The target is a Nudix hydrolase domain-containing protein from the Microgenomates group.

Target sequence: MKMAISAGGIVIKVVEGKPHVLLIIFPDDNGLGFPKGHVKEEESYEDTALREVTEETGLKNLKVIKKLGVVTRPTVEDDGTKVEKDIHLYLMKANDYNHSEADENYDWFEIEEAINKMGFPQEAEFLKSIKSELIKV

Starting nanobody, numbered sequentially along the chain: QVQLQESGGGLVQAGGSLRLSCAASGSISSMYALGWYRQAPGKQRELVAVIVSRITKYADSVKGRFTISRDNAKNTVYLQMDSLRPEDTAVYYCNAKEGPPGGLEYWGQGTQVTVSS

Predicted complex (target, then binder):
Amino acid sequence: MKMAISAGGIVIKVVEGKPHVLLIIFPDDNGLGFPKGHVKEEESYEDTALREVTEETGLKNLKVIKKLGVVTRPTVEDDGTKVEKDIHLYLMKANDYNHSEADENYDWFEIEEAINKMGFPQEAEFLKSIKSELIKV
Amino acid sequence: QVQLQESGGGLVQAGGSLRLSCAASGSISSMYALGWYRQAPGKQRELVAVIVSRITKYADSVKGRFTISRDNAKNTVYLQMDSLRPEDTAVYYCNAKEGPPGGLEYWGQGTQVTVSS
């Protein structure tokens, strides 16, 4: 099976003392998941993650806190080809939450709600496995 | 199995409005995704609007003009189409997905929308 490499972000926001993560509707399969996109040949994974999250959400002044890991899952590319996708995920925070030009296809989910609603079980299990990283002081 | 039946299509003048309905033979409350697609002659089927959980997504060409909604008690999905343009002329299909990508997917037979200039 061919491999695709993507990078993206787990964007966190604290609301009333509870961490929330940002989920989007994926363009190609309409599932909920982390914002991400294909890594370009001359772009680092971190830079890809920042660019893709910015483009998909419109959030300004995103800051990468750390790399959280890699999720591997199957997907179907635009041309119908079945591939395995590695998704390099970074923890991010936004310094402002103005949602002026962003796609309306995202929202903030409490961690347990996000785990229950994600479209890919591999991404949900990843979120579950790093949940403690999102609630540390 | 779930059957989907679209209605509400027809002929309308540019600038007009239509409301499409999609009646489901079973409960839609547990569906992962509910959506509308369209296909014009000689073109590929394209996404118009979708609901996944509390998030909606619209094709750029219809943003601000179309609104997807659902009524779980009536097992019905709606597409309110305002400010219609001749370019919106197509067969409109209702779609429902039981689970994440790769799960069971259901399609209606379609309803024709024709927008005259």
């Amino acid at each position: 099976m061919k491999m695709a490499i993507s990078a993206g972000g787990i964007v966190i926001k604290v609301v009333e003392g509870k961490p929330h993560v940002l989920l989007i509707i994926f363009p190609d399969d309409n599932g909920l998941g982390f914002p991400k996109g294909h890594v370009k040949e001359e772009e680092s994974y971190e830079d890809t993650a920042l660019r893709e999250v910015t483009e998909e959400t419109g959030l300004k002044n995103l800051k990468v806190i750390k790399k959280l890991g890699v999720v591997t899952r199957p997907t179907v590319e635009d041309d119908g080809t079945k591939v395995e996708k590695d998704i390099h995920l970074y923890l991010m925070k936004a310094n402002d939450y103005n949602h002026s030009e962003a796609d309306e296809n995202y929202d903030w989910f409490e961690i347990e709600e996000a785990i229950n609603k994600m479209g890919f079980p591999q991404e949900a299990e990843f979120l579950k496995s790093i949940k403690s990283e999102l609630i540390k002081v | 199995q779930v059957q989907l039946q679209e209605s509400g299509g027809g002929l309308v003048q540019a600038g007009g409005s239509l409301r499409l309905s999609c009646a489901a033979s079973g409960s839609i409350s547990s569906m992962y995704a509910l959506g509308w697609y369209r296909q014009a002659p000689g073109k590929q089927r394209e996404l118009v609007a979708v609901i996944v959980s509390r998030i909606t997504k619209y094709a750029d060409s219809v943003k601000g003009r179309f609104t997807i909604s659902r009524d779980n008690a009536k097992n019905t999905v709606y597409l309110q189409m305002d400010s219609l343009r001749p370019e919106d002329t197509a067969v409109y299909y209702c779609n429902a997905k039981e689970g994440p990508p790769g799960g069971l997917e259901y399609w209606g037979q379609g309803t024709q929308v024709t927008v005259s200039s």

All structures and binding effects described here come from computation, not from measurement.

The binder's CDR3 residue P101 rests against target D29 and G31. What does P101I do?

Prediction: The modelled interaction hardly changes. Isoleucine meets target G119 and P121 instead, apparently trading one patch for another. The starting design remains the template, the best design so far, on which each variant is built.

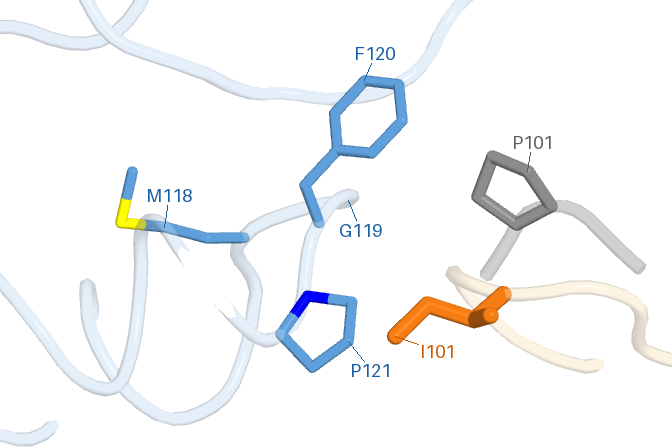
P101I near target G119 and P121, with the old binder overlaid on the new pose: old side chain gray, new one orange, target residues blue. Dashes in these pictures mark polar contacts in a single prediction; the text follows the consensus of the predictions, so the two can differ.

In CDR2, K57 lies against target I25 and N105. How does K57Y fare?

Prediction: The modelled interaction gets stronger, and this variant becomes the template. Tyrosine covers target I25 and P27, and binder L47 also reaches P27. A ring probably suits this nonpolar surface better than a charged chain.

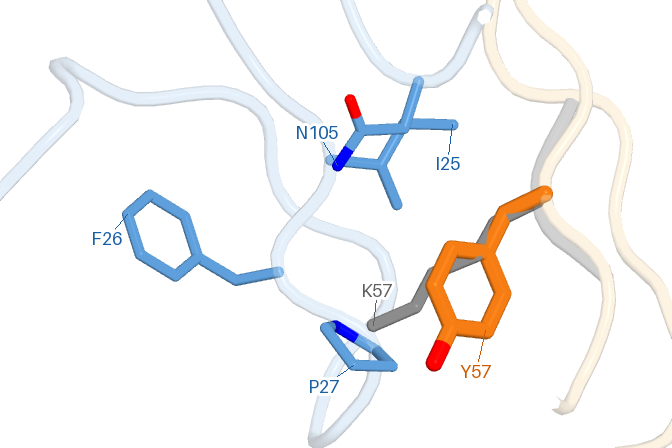
K57Y with target I25, P27 and N105.

Nearby, binder I55 contacts target I25, N105, Y106, D107 and F109. What follows from I55L, which only moves a branch?

Prediction: The modelled interaction strengthens, so L55 is kept. Leucine retains those neighbors and adds target I24, while binder P100 gains target G119. A better fit is plausible, though the contacts leave the cause uncertain.

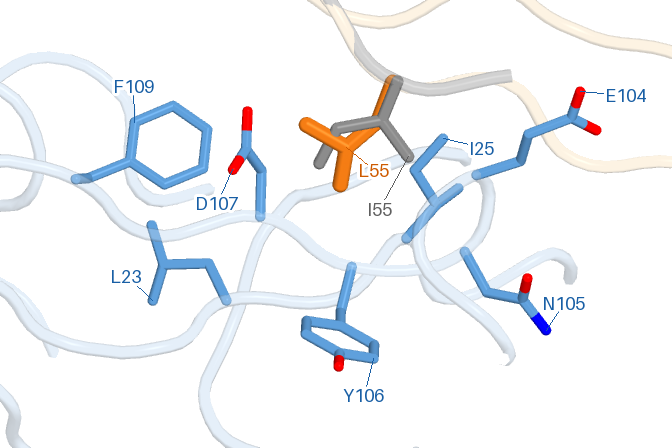
I55L with target I25, Y106, D107 and F109.

Y32 in CDR1 touches target G31 and hydrogen-bonds to the target backbone at L32 and K117. V52 in CDR2 sits against target I25, N30 and L32. What if Y32F and V52L are made together?

Prediction: The modelled interaction becomes far weaker, and both are dropped. Phenylalanine touches target K117 but, lacking a hydroxyl, loses both hydrogen bonds. Leucine exchanges target N30 for G31. Lost bonds or crowding could each be responsible.

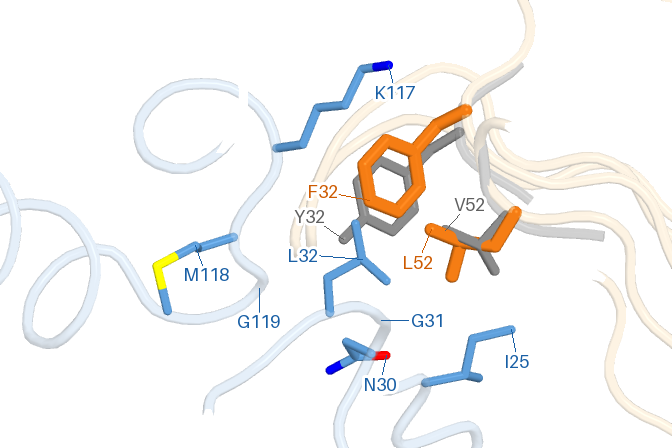
Y32F and V52L with target I25, G31, L32 and K117.

Binder V52 and Y57 both touch target I25, with Y57 also on P27. How does enlarging both, through V52M and Y57W, turn out?

Prediction: This gives a weaker modelled interaction, and the template stays. Tryptophan keeps tyrosine's partners and methionine adds target G31, but binder V50 loses target N30. The added bulk may disturb the fit, though neither change is tested alone.

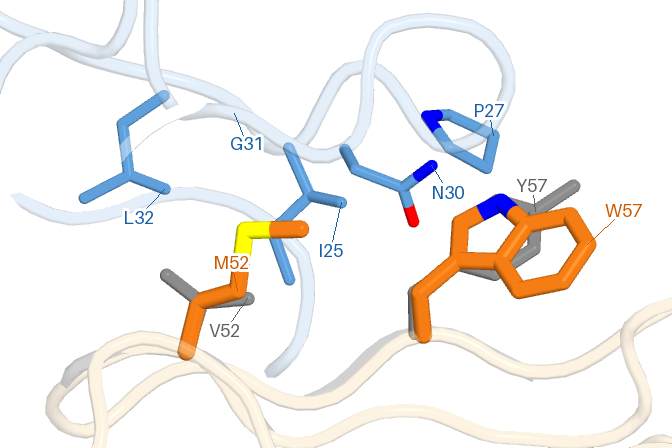
V52M and Y57W with target I25, P27, G31 and L32.

CDR1 residue A33 only grazes target N30. What happens with A33V?

Prediction: The modelled interaction weakens, so alanine stays. Valine does press against target N30, but binder P101 loses target G31. The larger side chain may nudge the neighboring loops out of place.

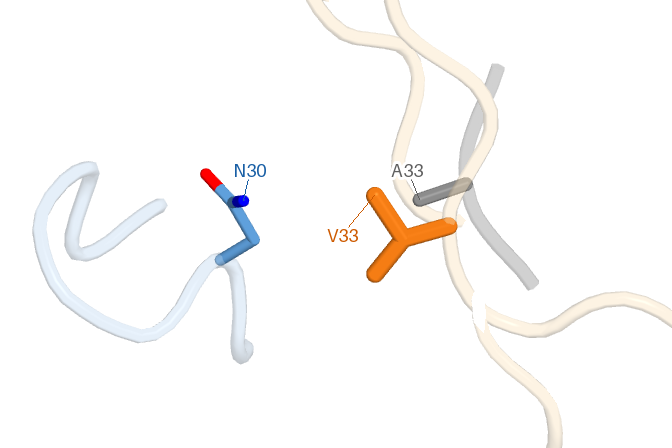
A33V beside target N30.

In the template's CDR3, P100 touches target G119, and P101 touches target D29, G31 and G119. What comes of P100V with P101M?

Prediction: The pair makes the modelled interaction stronger and is carried forward. Valine contacts target D29, G119 and F120, while methionine reaches P74, F120 and P121. Replacing both rigid prolines probably lets the loop cover this hydrophobic patch, but the credit cannot be divided.

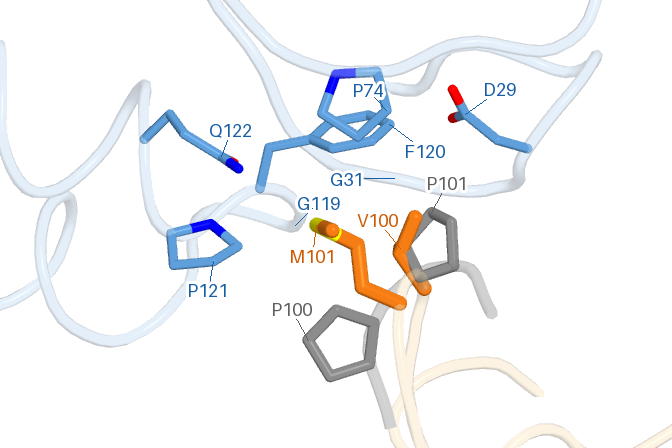
P100V and P101M near target D29, P74, F120 and P121, with the old binder overlaid on the new pose.

Binder S53 lightly brushes target L32, F109 and K117, while L55 lies among target I25, N105, Y106, D107 and F109. What do S53E and L55A do together?

Prediction: The modelled interaction is much weaker, and neither is kept. Glutamate forms a salt bridge with target K117 but sits near the like-charged E113. Alanine retains only target I25 and F109. Lost packing, repulsion or both may outweigh the new bridge.

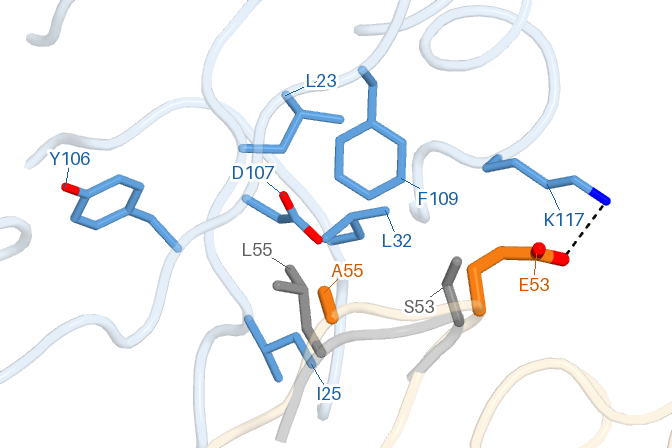
S53E and L55A with target I25, F109 and K117.

R54 in CDR2 forms salt bridges with target D107 and E113, hydrogen-bonds to the W108 backbone and leans on F109. How does R54I compare?

Prediction: The modelled interaction gets weaker, and arginine is retained. Isoleucine keeps only the contact with target F109. This acidic site appears to favor a long, positively charged hydrogen-bond donor.

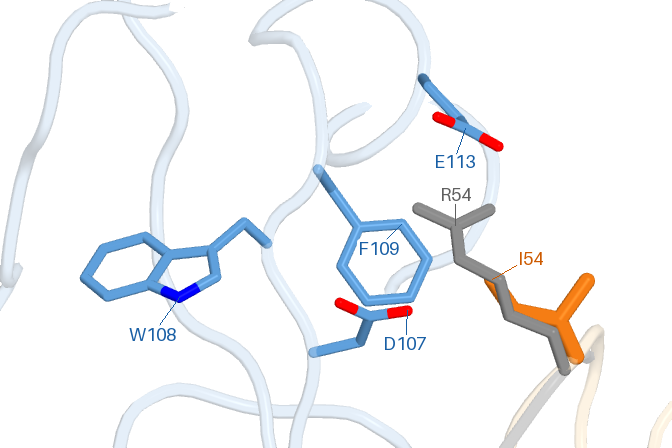
R54I with target D107, W108, F109 and E113.

Binder V52 now rests on target I25 and L32. What does V52L do by itself?

Prediction: A large weakening of the modelled interaction follows, so valine stays. Leucine gains target G31 but loses I25, suggesting a space too tight for an extra carbon. This change could account for the earlier result with Y32F, leaving the value of that tyrosine's hydroxyl unsettled.

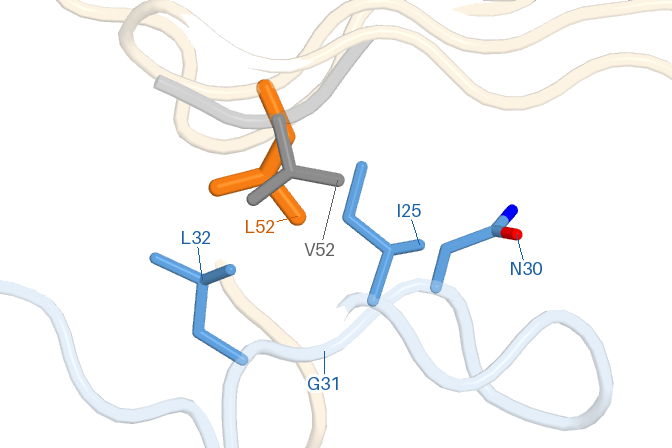
V52L with target I25, G31 and L32.

Binder R54 pairs with target D107 and E113, and L55 contacts target I25, F109 and N105 through D107. What is the effect of R54W with L55D?

Prediction: The modelled interaction is far weaker, and the variant is set aside. It cannot be placed reliably on the target, so its contacts are unknown. Removing a positive charge and adding a negative one near target D107 is a likely difficulty.

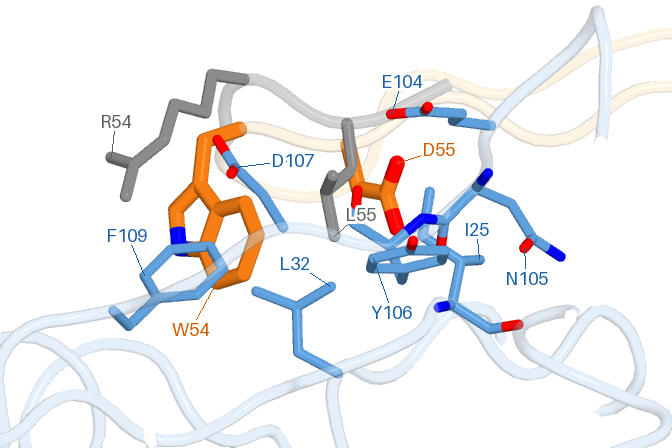
R54W and L55D near target I25, D107 and F109, with the variant overlaid on the template's pose.

With binder V52 on target I25 and L32, and R54 bridging target D107 and E113, how do V52M and R54H fare?

Prediction: Together they weaken the modelled interaction greatly, leaving the template as it is. Methionine adds target G31. Histidine touches target F109 and hydrogen-bonds to D107, but both salt bridges are gone. Crowding at binder position 52 and lost charge at 54 may both contribute.

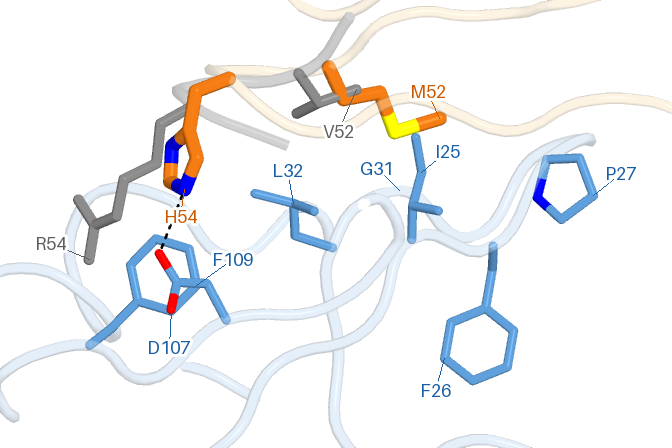
V52M and R54H with target I25, L32, D107 and F109.

In CDR2, T56 skims target I25, E104 and N105, while in CDR3, V100 contacts target D29, G119 and F120. What about T56H with V100I?

Prediction: The modelled interaction stays about the same, and the pair is not adopted. H56 touches target E104 and makes backbone-to-backbone hydrogen bonds with E104 and N105, and isoleucine adds target G31. These extra contacts bring no evident benefit.

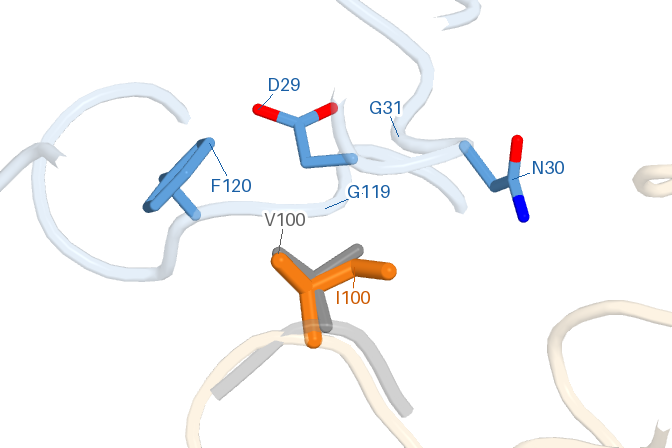
V100I, one of the two changes, with target D29, G31, G119 and F120.

What does V100I do alone, where valine touches target D29, G119 and F120?

Prediction: The modelled interaction is essentially unchanged, so V100 remains. Isoleucine again adds target G31. The site seems to accept either side chain, which also suggests that T56H had little effect.

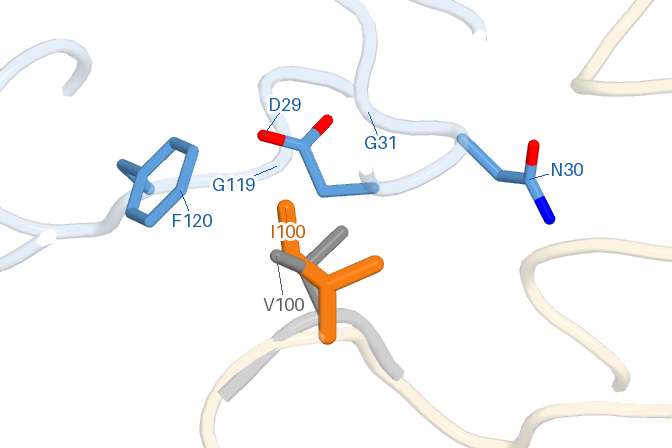
V100I with target D29, G31, G119 and F120.

Binder L55 sits among target I25, N105, Y106, D107 and F109. What results from shortening it with L55V?

Prediction: Little difference appears in the modelled interaction, and leucine stays. Valine gives up target D107 but picks up L32, which may compensate. The contacts do not explain why valine matches leucine when isoleucine fell short.

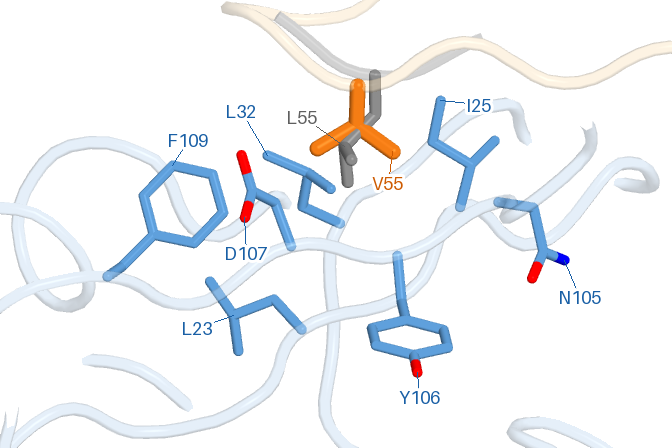
L55V with target I25, L32, D107 and F109.

Binder Y57 covers target I25 and P27, and K97 in CDR3 hydrogen-bonds to the backbone of target D29. How do Y57G and K97Y turn out?

Prediction: The modelled interaction weakens sharply, and both are discarded. Glycine scarcely reaches the surface that the ring covered. Y97 meets target N30 without lysine's hydrogen bond, and binder V100 loses target D29 and F120. Either the missing ring or the new one could be costly.

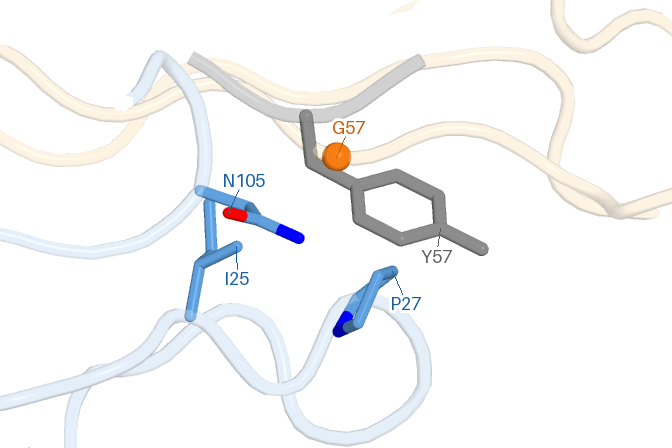
Y57G, one of the two changes, with target I25, P27 and N105.

Binder K97 bonds to the target D29 backbone, and M101 touches target P74, F120 and P121. What happens with K97N and M101V?

Prediction: The modelled interaction holds roughly steady, and the template is unchanged. Asparagine loses the bond and only brushes target N30, while valine keeps F120 and P121. Neither that bond nor the reach to target P74 appears essential.

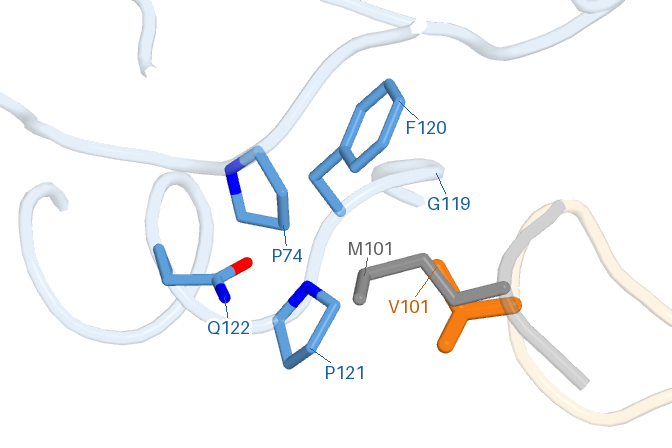
M101V, one of the two changes, with target P74, F120 and P121.

What does L55Y do in place of the leucine that contacts target I25, N105, Y106, D107 and F109?

Prediction: It leaves the modelled interaction much weaker and is not kept. Tyrosine hydrogen-bonds to the target N105 backbone but loses D107 and F109, and binder Y32 loses its bond to target K117. The ring is probably too large to sit where leucine does.

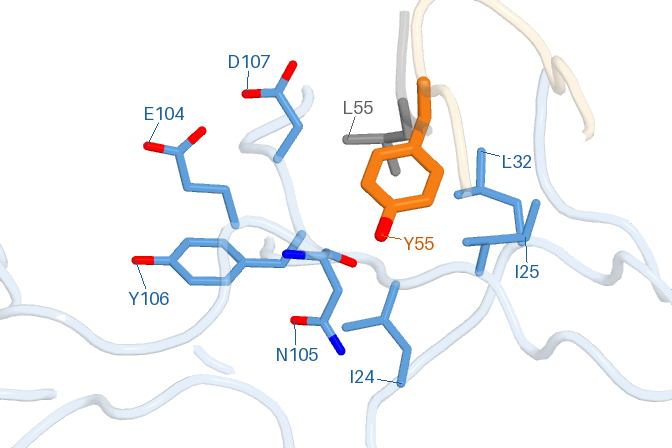
L55Y with target I25, N105, Y106 and D107.

The best design carries I55L, K57Y, P100V and P101M. Its modelled interaction is far stronger than that of the starting nanobody, and its interface is predicted with confidence.

Final sequence: QVQLQESGGGLVQAGGSLRLSCAASGSISSMYALGWYRQAPGKQRELVAVIVSRLTYYADSVKGRFTISRDNAKNTVYLQMDSLRPEDTAVYYCNAKEGVMGGLEYWGQGTQVTVSS

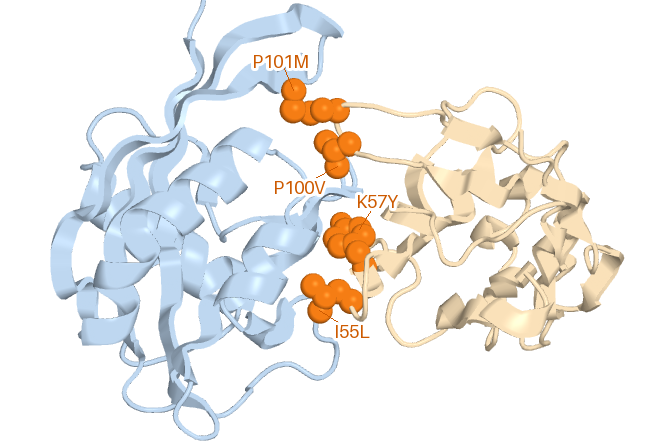
The final complex, with the target pale blue, the binder pale orange and the side chains that differ from the start as orange spheres.

Against this target, the predictions favor a closely fitted CDR2. They prefer valine at binder position 52 against target I25 and L32, arginine at 54 for target D107 and E113, leucine or valine at 55 by target I25 and F109, and tyrosine at 57 over target I25 and P27. In CDR3, they favor nonpolar side chains near target F120 and P121: valine or isoleucine at 100, with methionine or possibly valine at 101. Binder Y32 and Y37 supply hydrogen bonds, though their individual worth is unsettled.

The predictions disfavor extra bulk at binder positions 33 and 52, tyrosine at 55 and loss of the arginine at 54. Alanine or aspartate at 55 and glycine at 57 also look risky, although each was tried only alongside another change.